# Fitting a helical minibinder to a MarR family regulator

How do you cover a greasy patch of protein when charged side chains line its edges? That is the problem posed by our target, a MarR family DNA-binding transcriptional regulator from Mycobacteriales. Its helices present alanine, valine, leucine and methionine, which favor burial, right beside glutamates and arginines, which need water or a polar partner.

Every structure and binding outcome we will discuss is a computational prediction, not a measurement.

Here is the target: MSGGTTRPVERPTLALLRTSRAMSEAVSVVTARFGLTVDQWLLLELLVDHRSSGLSMTELRELTGLTGPTLTRTVDRLISDALAHREVDAHDRRRVLVHVSTEGRAVHRRSVASVDKLEEEMGYVSEGAAPYVHGNT

And here is our starting minibinder, 85 residues long: MSFKQKMIEYFKKRKEKSKDPKMKKAFQEVIDYMEELEKDPELSDKEFVKKVINLIDKQVKISKKKGEYSGYVIVLLFNNFLLSQ

The predicted pose of the binder on its target:
Amino acid sequence: MSGGTTRPVERPTLALLRTSRAMSEAVSVVTARFGLTVDQWLLLELLVDHRSSGLSMTELRELTGLTGPTLTRTVDRLISDALAHREVDAHDRRRVLVHVSTEGRAVHRRSVASVDKLEEEMGYVSEGAAPYVHGNT
Amino acid sequence: MSFKQKMIEYFKKRKEKSKDPKMKKAFQEVIDYMEELEKDPELSDKEFVKKVINLIDKQVKISKKKGEYSGYVIVLLFNNFLLSQ
Repeated sequence: MSGGTTRPVERPTLALLRTSRAMSEAVSVVTARFGLTVDQWLLLELLVDHRSSGLSMTELRELTGLTGPTLTRTVDRLISDALAHREVDAHDRRRVLVHVSTEGRAVHRRSVASVDKLEEEMGYVSEGAAPYVHGNT
Repeated sequence: MSFKQKMIEYFKKRKEKSKDPKMKKAFQEVIDYMEELEKDPELSDKEFVKKVINLIDKQVKISKKKGEYSGYVIVLLFNNFLLSQ
């Protein structure tokens, strides 16, 4: 093909959507080894990062982009599995916060090395790079 | 280097960097197929891509059945290469 016709077979938007779906599926394979869906793992990551304060359902929806029903089911499943719990906000009793449990932190911690390995295979993290450091240390 | 050769070299570099035997096997299968396709001087880049996609789709089906991520990573890297062109 000439230089002006080396454009991809399909539209860039379609390629990006396929990439996003393949990424989600690859992550799902890893998280499933720890008994988690990709959405459950995403929530645990956020809750671990905010373990001192917790997160409201509104904050979780904003940070994840999950639909209301999907978010509710995912949170309820984490709670049912004792990986998270709800608390009334001490500063606003009409506000309910979700917190990661000790077991939820442990499950998430066990998964980190496997997620790191996948990210290296995906080409987003150079080999031998320092592990991710959570901002709320 | 041609489009086909650039894609083959891209996958060879990814295979070299990988420490996962299942990933290395998946890379090699794609590389071998691409090198066989390159032997046909009349095969267009567009048809080359179509044929490689068919192989990758088969790898994805196998990965899904076996609970492995290799086929999904191949799809991701393939599309990343296409977007970079």

The binder lays its fourth helix across the site, making contact through Y69, Y72, V73, V75, L76 and L83. Its R14, S18 and M23 gather around the target's E121, while its V49 rests on the target's V9. In each round, we make one replacement in the best design so far and compare the two.

## Round 1: M23L

We begin in the binder's second helix, where M23 lies against target E121, and change it to leucine. Predicted binding is essentially unchanged. Leucine meets the same glutamate, which suggests that either nonpolar side chain can serve. We keep methionine.

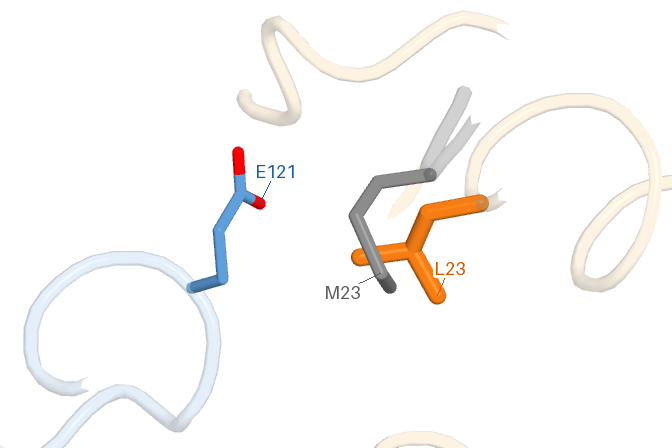
M23L beside target E121, with the old side chain in gray, the new one in orange and the target's residues in blue. Each close-up shows one of several predicted models, with close polar atoms joined by dashes; some don't hold up in repeat predictions, and the text doesn't count them.

## Round 2: L83M

Near the end of the fourth helix, L83 covers the target's P12, A15 and L16. Replacing it with methionine is predicted to be neutral. Methionine holds on to A15 and L16 but leaves P12, so this edge seems to allow some variation in shape. Leucine stays.

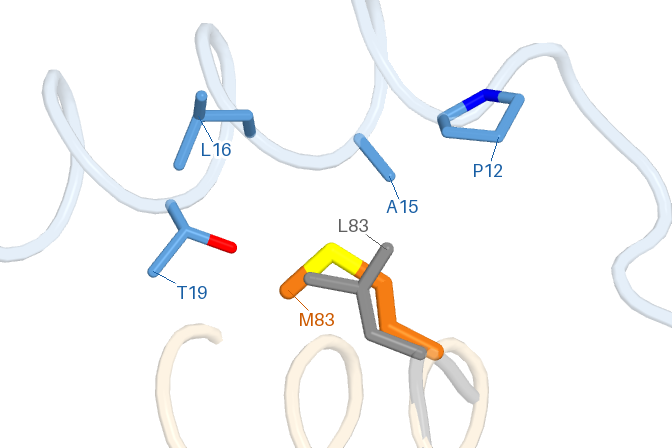
L83M with target residues P12, A15, L16 and T19.

## Round 3: K19R

The binder's K19 sits in a loop and only grazes target E121. With arginine in its place, predicted binding is about the same. The contact remains marginal and the charge remains positive, which probably explains the indifference. We stay with the starting design.

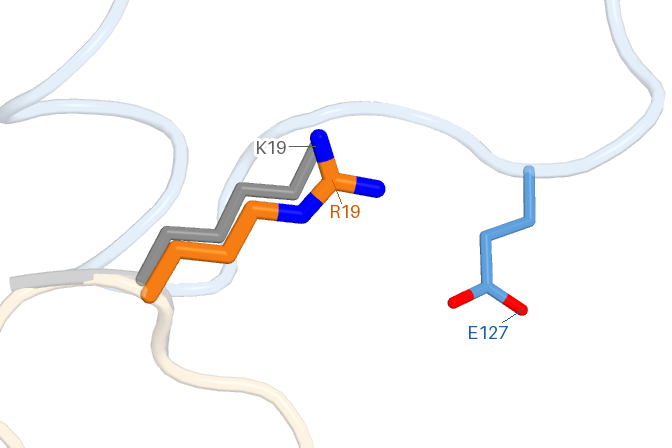
K19R shown with target E127.

## Round 4: L77I

Back on the fourth helix, L77 just brushes the target's E121 and M122. We exchange it for its isomer, isoleucine, and the result is expected to be a stronger binder.

Isoleucine touches those two residues just as lightly. Elsewhere, the backbone of binder K19 gains a hydrogen bond to target E121, but the local contacts offer no clear explanation. We carry L77I forward.

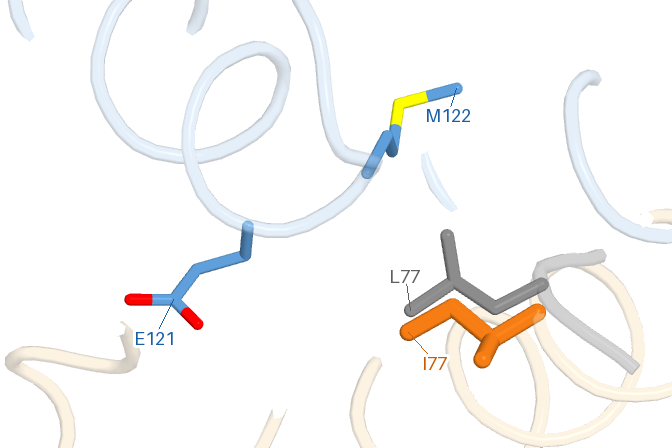
L77I next to target E121 and M122.

## Round 5: L76I

Next door, L76 sits in the middle of the interface, against the target's T19, M23 and M122. It too becomes isoleucine, and predicted binding is improved.

I76 keeps those partners and adds the target's A22 and Y124. Its neighbors settle in as well, I77 against target M122 and N80 against target Y124, although binder R14 and K19 give up hydrogen bonds to E121. Isoleucine branches closer to the backbone than leucine does, and that shape may seat this whole stretch of helix more snugly. The best design so far now has both isoleucines.

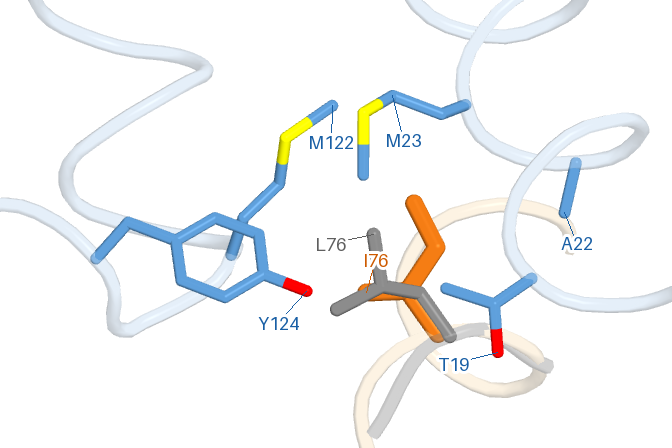
L76I among target residues T19, A22, M23, M122 and Y124.

## Round 6: S18T

The binder's loop residue S18 forms a hydrogen bond with target E121. Threonine here is predicted to be neutral. It makes the same bond, so the hydroxyl apparently does its job with or without an extra methyl group. We keep serine.

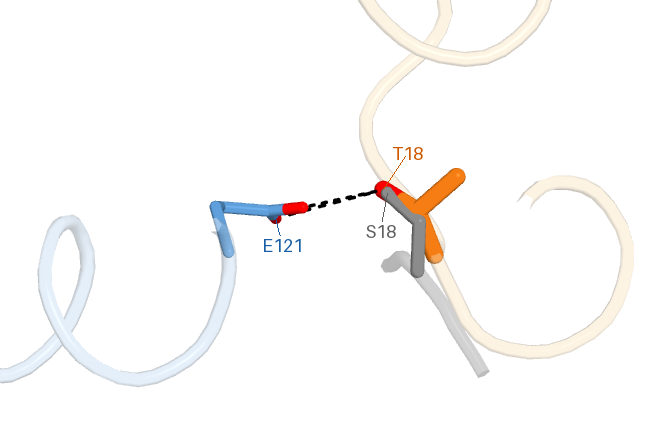
S18T alongside target E121.

## Round 7: N80L

N80, on the fourth helix, both leans on target Y124 and hydrogen-bonds to it. We substitute leucine, similar in size but nonpolar, and predicted binding is about the same.

Leucine contacts target T19 instead. Binder I76 loses touch with T19 and Y124, a salt bridge between binder K19 and target E127 disappears, and binder N79 picks up target R18. The new contacts may offset the lost ones, or the lost ones may matter little individually. Asparagine stays.

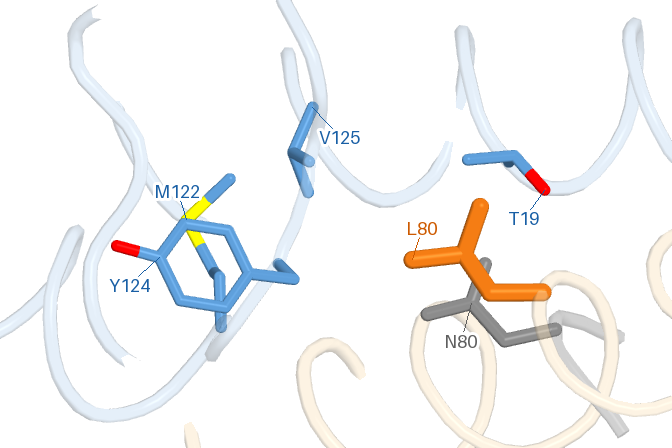
N80L with target residues T19, M122, Y124 and V125.

## Round 8: Y69P

At the start of the fourth helix, Y69 spreads over the target's A26, V29, V30 and L118. Changing it to proline gives a predicted loss.

Proline still meets A26, V29 and L118, but no longer reaches V30. Its small ring probably covers this nonpolar patch less fully than an aromatic ring, and it also constrains the backbone. We retain tyrosine.

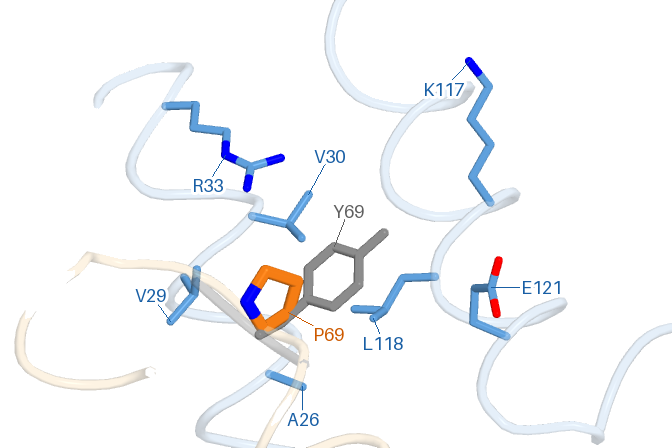
Y69P and nearby target residues, including A26, V29, V30 and L118.

## Round 9: N80Q

We return to binder N80, the partner of target Y124, and lengthen it by one carbon to glutamine. Predicted binding is effectively unchanged.

Glutamine hydrogen-bonds to Y124 and also to the backbone of target M122. Meanwhile, binder I76 comes away from Y124, and I77 from M122. An extra hydrogen bond may bring little when it is paid for in packing, and we keep N80.

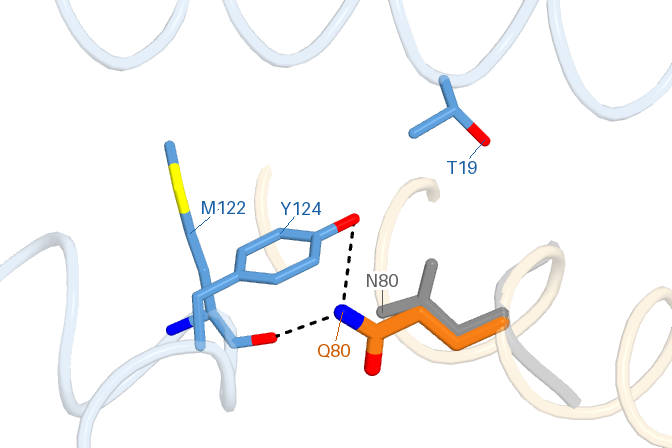
N80Q near target T19, M122 and Y124.

## Round 10: E68P

E68 lies in the loop leading into the binder's fourth helix, in only glancing contact with target V29. Proline at this position is predicted to be deleterious.

It skims V29 in the same way, so the contacts do not account for the result. Perhaps proline restricts the turn into the helix, or perhaps the glutamate's charge is useful. E68 remains.

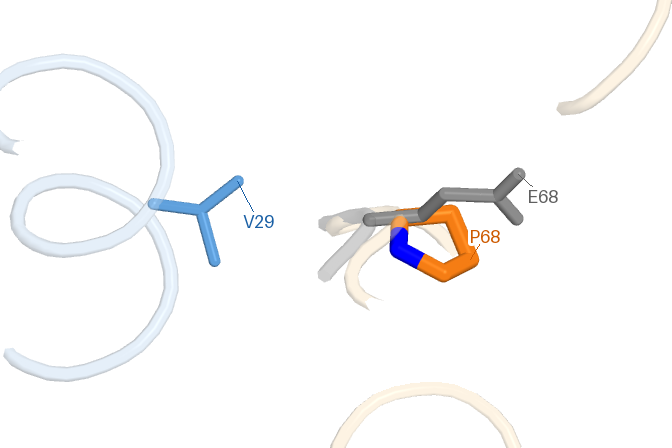
E68P beside target V29.

## Round 11: I76W

Binder I76 nestles among the target's T19, A22, M23, M122 and Y124. We replace it with tryptophan, and predicted binding is much weaker.

Tryptophan reaches all of those residues except A22, and even hydrogen-bonds to the backbone of M122. But distant contacts shift: binder F3 leaves target V9, and binder K19 loses its salt bridge. A plausible reading is that the bulky ring disturbs how the two proteins sit together. We keep isoleucine.

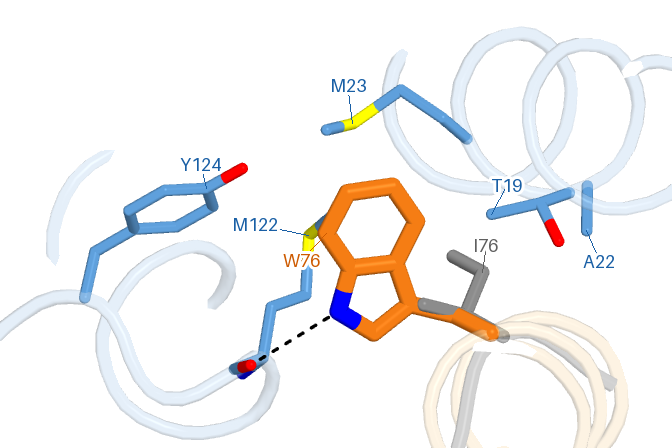
I76W surrounded by target T19, A22, M23, M122 and Y124.

## Round 12: I53Q

Now to the third helix, where I53 is only just within reach of the target's E10 and R18. Replacing it with glutamine is predicted to be beneficial.

Glutamine has merely a faint contact with R18, while across the interface binder R14 regains its hydrogen bond to the backbone of target E121. A polar amide may suit this charged rim better than a hydrocarbon does, though no new direct contact shows it. Q53 joins the best design so far.

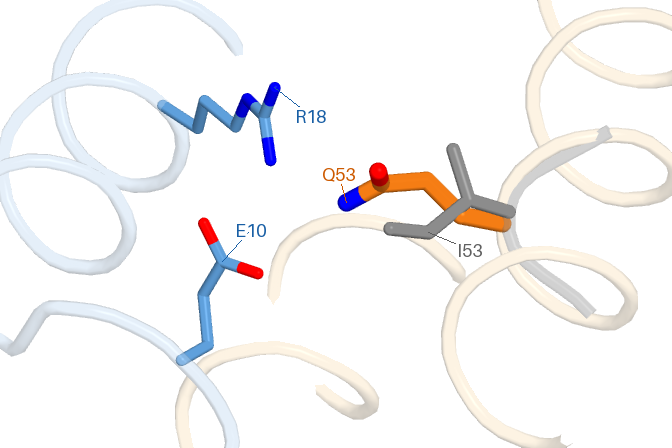
I53Q with target E10 and R18.

## Round 13: L82Y

L82, late in the fourth helix, rests against target E10. With tyrosine here, the design is expected to be a weaker binder.

Tyrosine lies on target V9 and hydrogen-bonds to its backbone. Binder Q53 and N79 gain hydrogen bonds too, to target E10 and T19 respectively, while the K19 salt bridge is lost. These contacts give no obvious reason for the outcome, although exposed hydrogen bonds compete with water and may not repay the cost of accommodating a larger ring. Leucine stays.

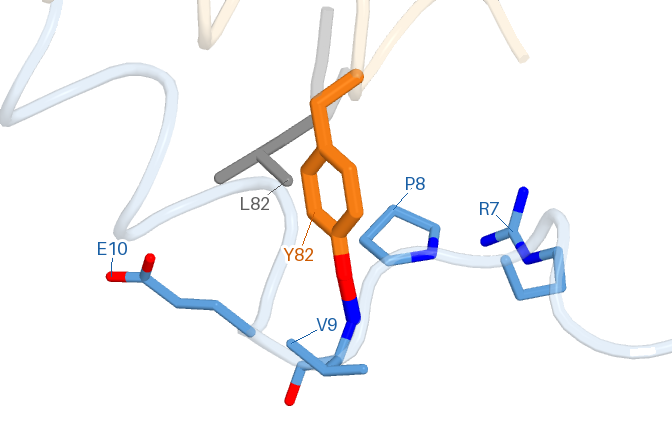
L82Y next to target R7, P8, V9 and E10.

## Round 14: Y72A

On the fourth helix, Y72 stretches along the target's A22, E25, A26 and V29. We trim it to alanine, and predicted binding is reduced.

Alanine loses only V29 from that set of partners. But a methyl group buries far less surface than an aromatic ring, and that is the likely cost. We retain Y72.

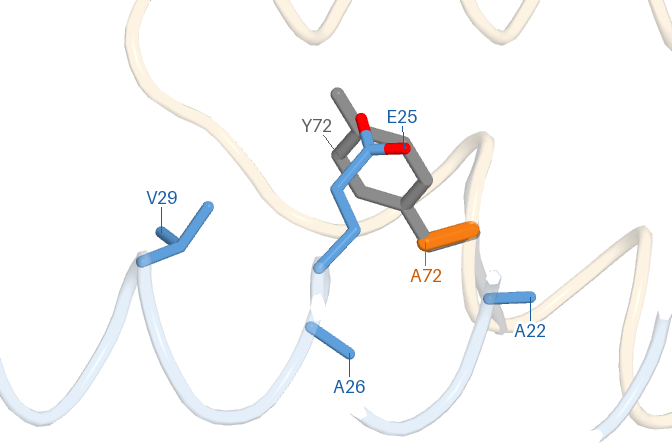
Y72A facing target A22, E25, A26 and V29.

## Round 15: I76P

We come back to binder I76 and its target partners T19, A22, M23, M122 and Y124, this time with proline. The outcome is a predicted loss.

Proline contacts only target M23, and new hydrogen bonds from binder N79 apparently fail to compensate. With no amide hydrogen, proline may also distort the middle of the helix. Taken together, the variants here suggest a need for a medium-sized, well-fitted side chain on a regular helix. Isoleucine remains.

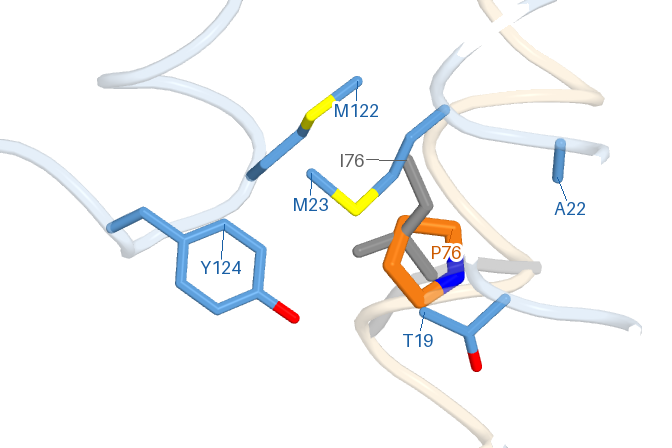
I76P amid target T19, A22, M23, M122 and Y124.

## Round 16: R14V

From the first helix, R14 reaches across to hydrogen-bond with the backbone of target E120 and E121. When it becomes valine, predicted binding is weaker.

Valine makes no lasting contact with the target, and binder K19 loses its salt bridge to E127. That bridge also vanishes in the neutral N80L round, so the likelier cause is the loss of arginine's reach and hydrogen-bond donors. We keep R14.

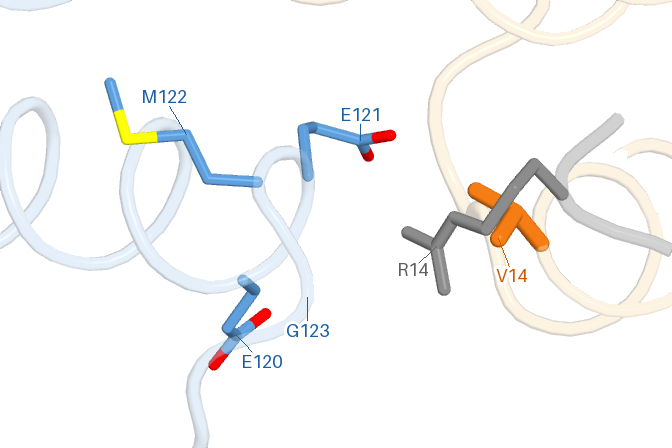
R14V with target E120, E121, M122 and G123.

## Round 17: S70Y

S70 belongs to the fourth helix but has no consistent contact with the target. Enlarging it to tyrosine is predicted to be neutral. The ring finds no steady partner either, presumably because this position faces away from the site. Serine stays.

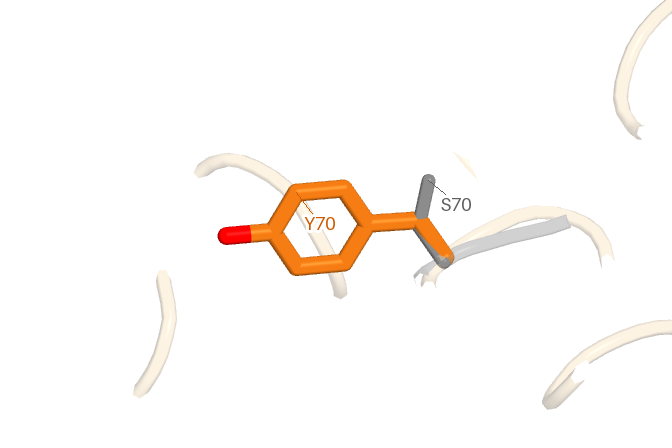
S70Y on the binder, with no target residue close enough to be drawn.

## The design with I53Q, L76I and L77I

The best design overall is the one from round 12, which combines I53Q, L76I and L77I. It is expected to be a much stronger binder than the starting design, and its interface is predicted with confidence.

Here is its sequence: MSFKQKMIEYFKKRKEKSKDPKMKKAFQEVIDYMEELEKDPELSDKEFVKKVQNLIDKQVKISKKKGEYSGYVIVIIFNNFLLSQ

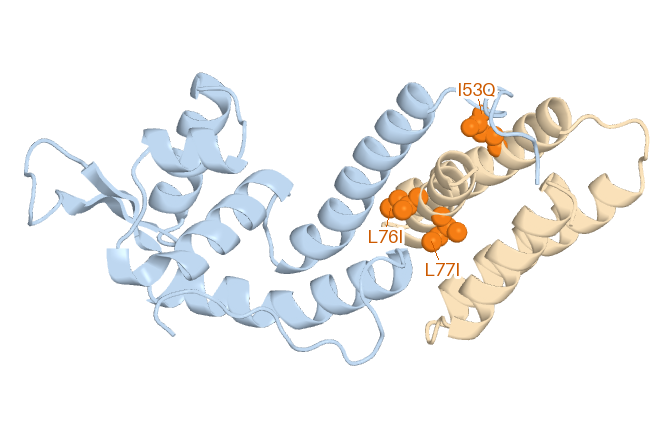
The whole final complex, with the target in pale blue, the binder in pale orange and the side chains of Q53, I76 and I77 as orange spheres.

## What this target wants from a binder

The predictions favor a largely nonpolar helical face with a close fit at its center. At binder position 76, against the target's A22, M23 and M122, isoleucine does best of the residues tried, and it is also preferred to leucine at 77. Tyrosines at 69 and 72 cover the patch around target A26 and V29. At the other end, leucine is favored over tyrosine at 82, while either leucine or methionine serves at 83.

Around that core, the predictions favor polar side chains: arginine at 14 to reach the target's backbone at E120 and E121, and glutamine at 53 near target R18. Serine or threonine at 18 can supply the hydrogen bond to E121, and binder positions 19, 23, 70 and 80 tolerate the alternatives tried.

What they disfavor is tryptophan at 76 above all, along with proline at 68, 69 or 76 and the shortening of Y72 or R14. And an added hydrogen bond is no guarantee of a predicted gain, so on this target, check what it does to the surrounding fit.